# Reading a minibinder's interface with a RelE/StbE family toxin

The target is an addiction module toxin of the RelE/StbE family from Paraburkholderia.

Target sequence: MKVEWSPLALADREAIFDFSETRSPRVAIVRDEYISATVRRLRLFPEIGRHGRVAGTRELVVRGAPFIVAYRLEDQTITVLRVLHCSRRWPGAID

Starting minibinder sequence: MREELEEVKNTILRHARLLRRDGPDIRLEIEVEYDPENSLRVYLLNRDGSVYASMKYSAADFGGGPMSEEEAEELKRIVEEEFNR

Backbone model:
Amino acid sequence: MKVEWSPLALADREAIFDFSETRSPRVAIVRDEYISATVRRLRLFPEIGRHGRVAGTRELVVRGAPFIVAYRLEDQTITVLRVLHCSRRWPGAID
Amino acid sequence: MREELEEVKNTILRHARLLRRDGPDIRLEIEVEYDPENSLRVYLLNRDGSVYASMKYSAADFGGGPMSEEEAEELKRIVEEEFNR
Repeated sequence: MKVEWSPLALADREAIFDFSETRSPRVAIVRDEYISATVRRLRLFPEIGRHGRVAGTRELVVRGAPFIVAYRLEDQTITVLRVLHCSRRWPGAID
Repeated sequence: MREELEEVKNTILRHARLLRRDGPDIRLEIEVEYDPENSLRVYLLNRDGSVYASMKYSAADFGGGPMSEEEAEELKRIVEEEFNR
């Protein structure tokens, strides 16, 4: 599978790292590795994410961290759309 | 270089460096797509030349008007040179 990262998903990943780093640099590194590992798993098993709240998208929970990878699967391409905190503050989760 | 293009440059470099943590031998190549925005499609390549990941950027992402072809090609050269040093 080919992997495309939307700029928003990379911005999400950056924001997660920066926030985590202010509390613990080690936690930031570990959580970033869990996000990366989740996308690597999607490359092998692209259909394991549940269908997302937006039509045509899927979501997979990041094991070991409070995040969800939201992605789209088309032909031979996984597009990582967002990396979301599991909290209810995200508009789609509450609205 | 106008402010929006500086932001495109800095953002591509930051995001590419983030993805380089996944594999230290990552190289970067950019293709100007010559759509109305003259978007930059950024490819991160493994050592063997296969595509590890890609992403796409435009000046509109940062509130700017479309890049000219010359601006897009210049930005491509700057980013490729700086990342691949």

Every structure and every effect on binding described here is computed rather than measured.

## Helix 1 and strand 3

The first mutant carries L18I, in binder helix 1, and is predicted to bind better than the starting design. Leucine and isoleucine both rest against target Arg13 and Glu14, so the contacts alone do not explain the gain. Isoleucine branches closer to the backbone and may fit the hydrocarbon stems of those charged residues more snugly. This mutant becomes the incumbent, the design on which further substitutions are made and judged.

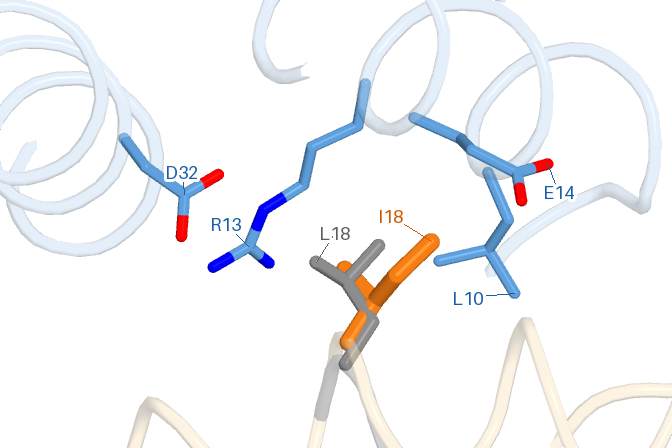
Binder substitution L18I, with the old side chain in gray, the new one in orange, and target Leu10, Arg13, Glu14 and Asp32 in blue. Each close-up shows one of several predicted models, with close polar atoms joined by dashes; the description keeps to bonds found in a majority of the models.

Y52M, in binder strand 3, leaves predicted affinity about where it was. Binder Tyr52 hydrogen-bonds to target Arg43 through its backbone, and methionine keeps that bond. Nearby, binder Val51 gains a backbone hydrogen bond to the same arginine, while binder Met55 loses touch with target Leu10. These shifts may offset each other. The incumbent keeps its tyrosine.

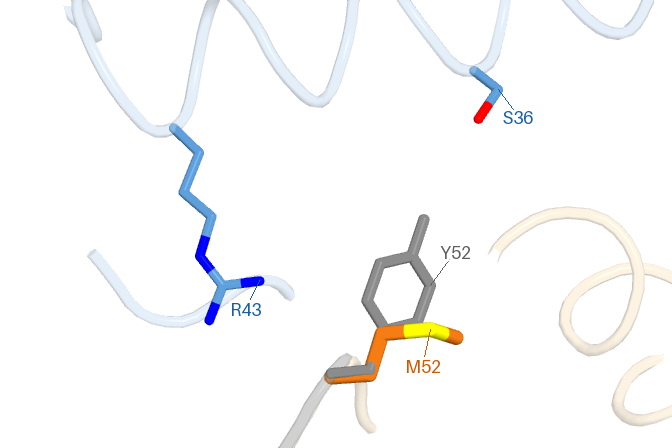
Binder substitution Y52M, shown with target Ser36 and Arg43.

Further along strand 3, M55R is predicted to be severely damaging. Binder Met55 lies against target Leu10 in the incumbent, whereas the mutant cannot be placed on the target with confidence. A likely reason is that arginine brings a charge to a nonpolar contact, where it would have to shed water with little in return. Met55 stays.

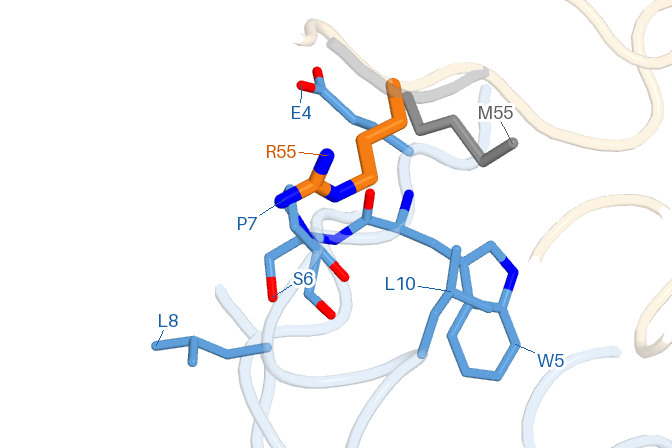
The M55R mutant laid onto the incumbent's pose, with target residues including Trp5, Pro7 and Leu10.

## A loop and the charged side chains

R47A, in a binder loop, is predicted to be tolerated, with no real gain or loss. Neither arginine nor alanine makes a lasting contact with the target here, which probably explains why removing a long, charged side chain matters so little. The substitution is not carried forward.

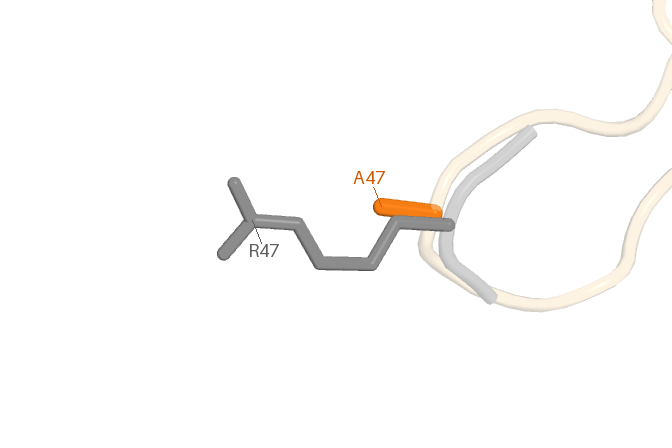
Binder substitution R47A, with no target residue near enough to be drawn.

With R14H, in helix 1, predicted affinity falls. Binder Arg14 lies alongside target Glu14 and forms a salt bridge with it, a close pairing of opposite charges. Histidine is shorter and mostly uncharged at neutral pH, and it finds no stable partner. Binder Ile18 picks up a contact with target Leu10, but this apparently cannot make up for the lost bridge. Arg14 is retained.

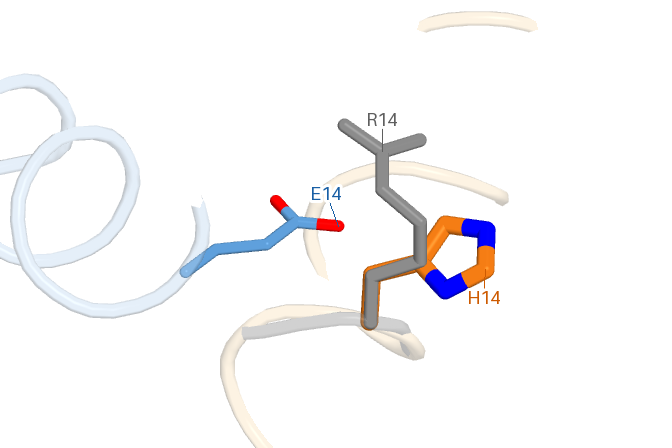
Binder substitution R14H, shown with target Glu14.

The next mutant, R21P, also alters helix 1, and its predicted effect is strongly negative. Binder Arg21 leans on target Phe17 and forms a salt bridge with target Asp32, although it also sits near the positive charge of target Arg13. With proline, no reliable bound arrangement emerges. Proline cannot supply the charge, and it lacks the backbone NH that a helix uses for hydrogen bonding, so lost contacts and a distorted helix may both contribute. The incumbent is unchanged.

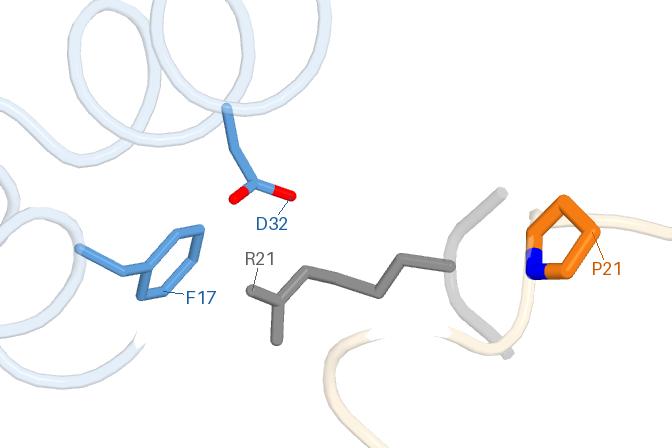
The R21P mutant laid onto the incumbent's pose, with target Phe17 and Asp32.

In binder strand 2, R41N gives a mutant that is predicted to bind worse. Binder Arg41 forms a salt bridge with target Glu4, while asparagine holds on to nothing in the target. Being polar seems insufficient here, since asparagine has neither the reach nor the charge of arginine. The substitution is dropped.

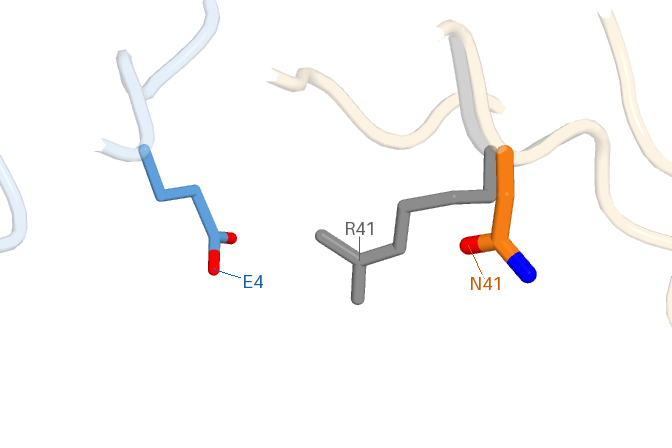
Binder substitution R41N, shown with target Glu4.

At the same position, R41Y makes predicted affinity fall steeply. Again the bridge to target Glu4 disappears and no persistent contact replaces it. That both a small and a large neutral residue lose ground suggests that the charge matters. The contacts do not show why tyrosine costs more than asparagine. Binder Arg41 stays.

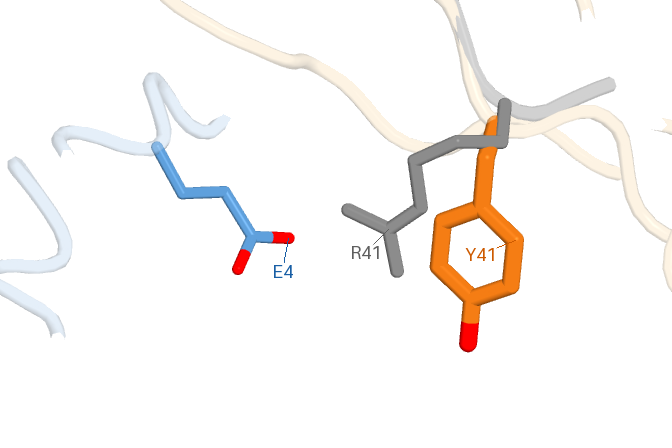
Binder substitution R41Y, shown with target Glu4.

Back in helix 1, D22G is predicted to be highly damaging. Binder Asp22 makes a salt bridge with target Arg13 and a hydrogen bond with target Ser36, despite lying near the negative charge of target Asp32. Glycine removes that possible repulsion, but it gives up both favorable interactions, and its flexibility may also loosen the helix. A nearby like charge is thus weak grounds for removing a side chain that has other partners. Asp22 is kept.

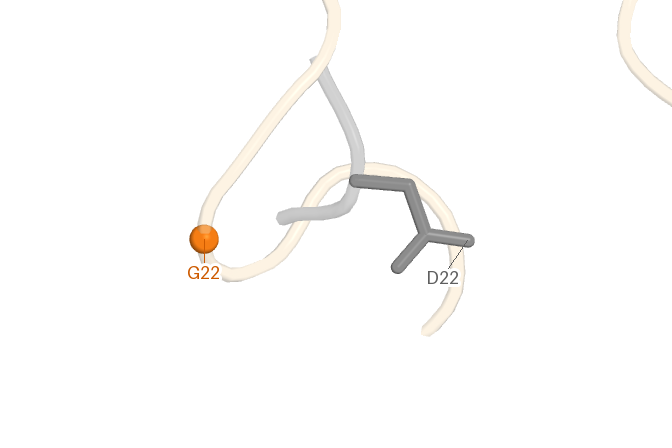
Binder substitution D22G, with the incumbent laid onto the mutant's pose and no target residue near enough to be drawn.

## Strand 3 and the middle of helix 1

The S54V mutant, altered in strand 3, is predicted to bind much worse. Binder Ser54 pairs with target Val3 and Trp5 through hydrogen bonds between the backbones, as neighboring strands do in a sheet. Valine preserves these bonds and even adds a contact with target Glu4, so the contacts leave the loss unexplained. One possibility is that a branched, nonpolar group crowds the glutamate or screens it from water. The incumbent retains serine.

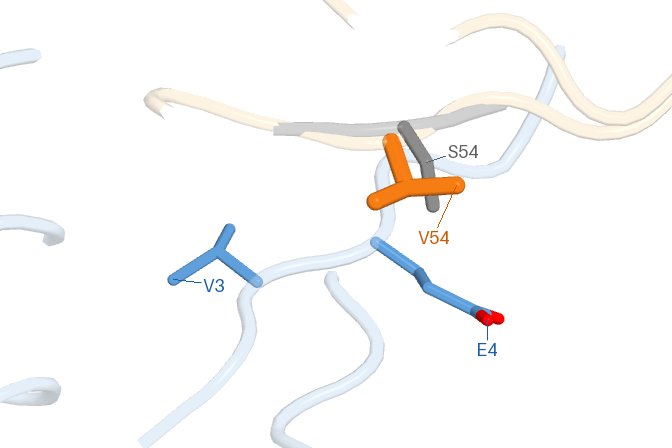
Binder substitution S54V, shown with target Val3 and Glu4.

For H15I, in the middle of helix 1, the predicted effect is large and negative. Binder His15 nestles against target Pro7 and Leu10, but the mutant has no trustworthy position on the target. Nonpolar partners might seem to invite isoleucine, yet this site may depend on the flat shape or polar nitrogens of the histidine ring. His15 remains in place.

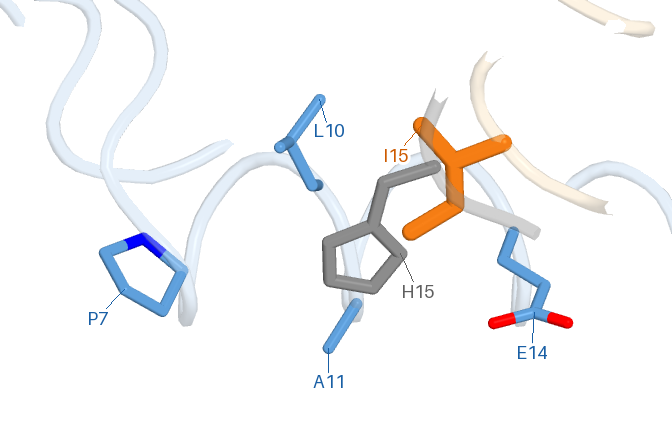
Binder substitution H15I, shown with target Pro7, Leu10, Ala11 and Glu14.

Y52P revisits strand 3, and predicted affinity falls sharply. The incumbent has a backbone hydrogen bond from binder position 52 to target Arg43, whereas the mutant's way of docking is uncertain. Because methionine is tolerated here, loss of the aromatic ring is unlikely to be the main cause. More plausibly, proline constrains the backbone and disturbs a strand that meets the target largely through backbone atoms. Binder Tyr52 stays.

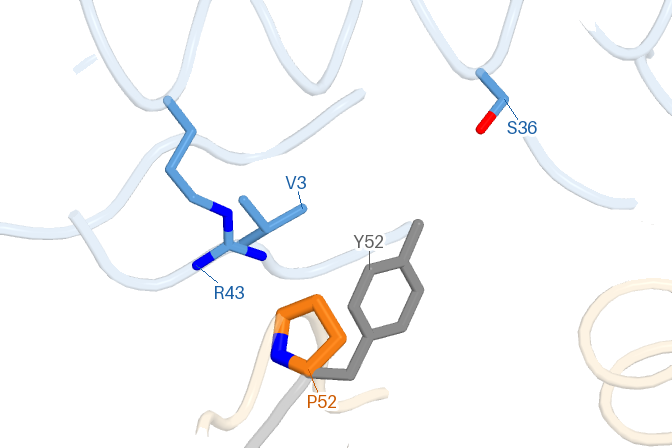
The Y52P mutant laid onto the incumbent's pose, with target Val3, Ser36 and Arg43.

## The loop after strand 3 and the surroundings of target Trp5

D61M, in the loop after binder strand 3, is predicted to be advantageous. Binder Asp61 has no consistent partner on the target, whereas methionine reaches target Pro7, which binder His15 and Tyr57 already touch. A flexible, nonpolar side chain suits the proline ring and probably extends this patch. Elsewhere, binder Tyr52 now also settles against target Arg43, which may contribute. This mutant, carrying both L18I and D61M, becomes the incumbent.

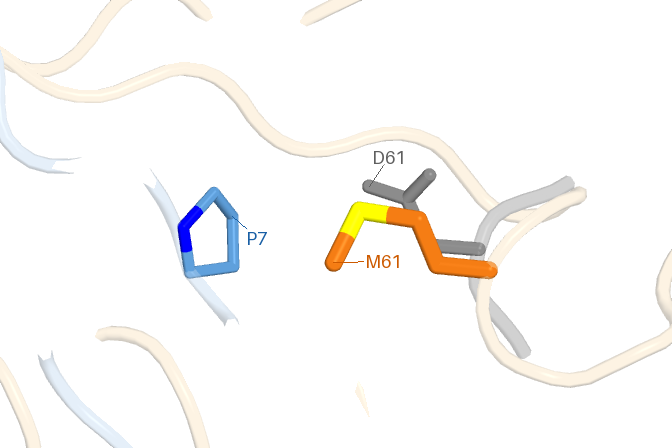
Binder substitution D61M, shown with target Pro7.

The L19F mutant, changed in helix 1, is predicted to bind about as well as the new incumbent. Phenylalanine touches target Trp5 and Leu10 just as leucine does, although binder Tyr52 no longer rests against target Arg43. The site seems to have room for a larger nonpolar group without rewarding the extra bulk. Binder Leu19 is kept.

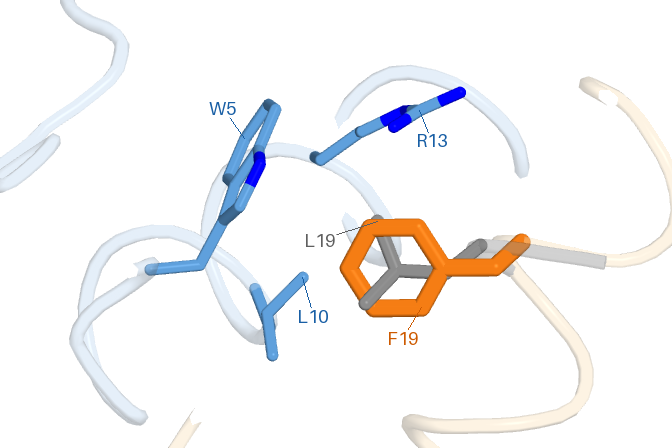
Binder substitution L19F, shown with target Trp5, Leu10 and Arg13.

In the loop again, M61L has an essentially neutral predicted effect. Leucine takes over methionine's contact with target Pro7. Together with the earlier gain over aspartate, this suggests that the position benefits from a fairly long nonpolar side chain and has no special need for sulfur. The incumbent keeps Met61.

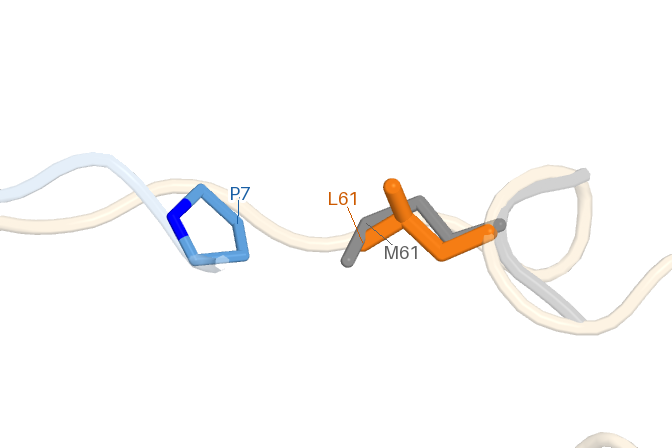
Binder substitution M61L, shown with target Pro7.

A53G, in strand 3, is predicted to be very damaging. Binder Ala53 only grazes target Val3, Trp5 and Arg43. Glycine retains just the faint contact with Val3, and binder Tyr52 loses its packing against target Arg43. That packing also disappears in L19F at no clear cost, so it is unlikely to be the whole explanation. Glycine may make the strand too flexible beside binder Ser54, or the alanine methyl group may fill a small but useful space. Ala53 stays.

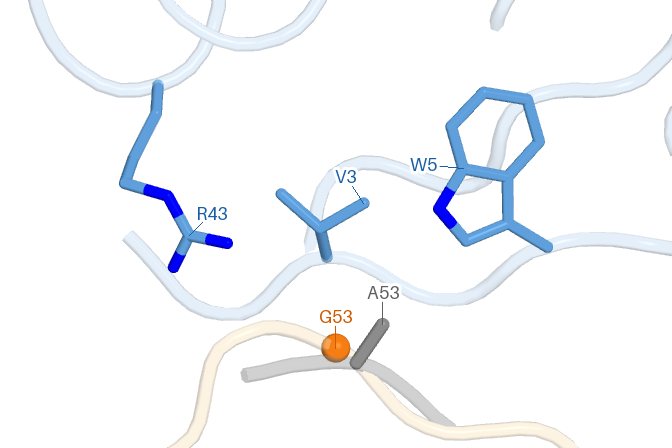
Binder substitution A53G, shown with target Val3, Trp5 and Arg43.

## The whole interface

The best design overall carries L18I and D61M. It is predicted to bind far better than the starting design, and its interface is modelled with confidence.

Final sequence: MREELEEVKNTILRHARILRRDGPDIRLEIEVEYDPENSLRVYLLNRDGSVYASMKYSAAMFGGGPMSEEEAEELKRIVEEEFNR

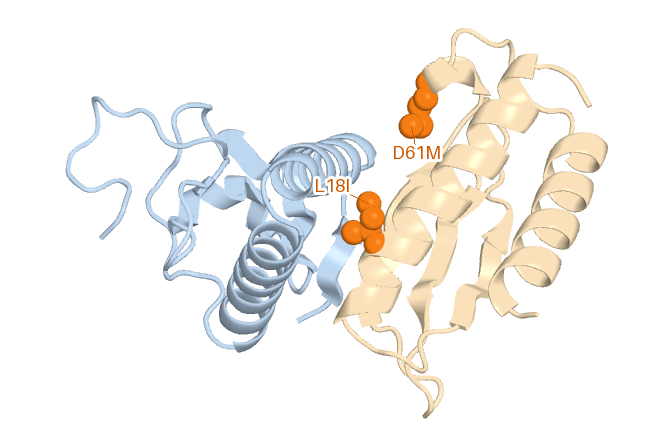
The final complex, with the target in pale blue, the binder in pale orange and the side chains changed by L18I and D61M as orange spheres.

The predictions favor a binder that covers target Trp5, Pro7 and Leu10 with well-fitting, uncharged side chains. On the binder, that means histidine at 15, leucine or phenylalanine at 19, methionine at 55, and methionine or leucine at 61. Binder Tyr57 also belongs to this patch, though no mutant tests it. At binder position 18, against target Arg13 and Glu14, isoleucine is preferred to leucine.

Around this patch, the predictions favor complementary charges: binder Arg14, Arg21 and Arg41 for target Glu14, Asp32 and Glu4 respectively, and binder Asp22 for target Arg13. They also favor an undisturbed strand 3, with small side chains at binder Ala53 and Ser54 beside the target's strand, and a residue at 52, such as tyrosine or methionine, that preserves the backbone bond to target Arg43.

The binder changes that the predictions argue against are removing any of those salt bridges, placing proline at 21 or 52 or glycine at 22 or 53, bringing arginine into position 55, and swapping His15 or Ser54 for a branched nonpolar residue.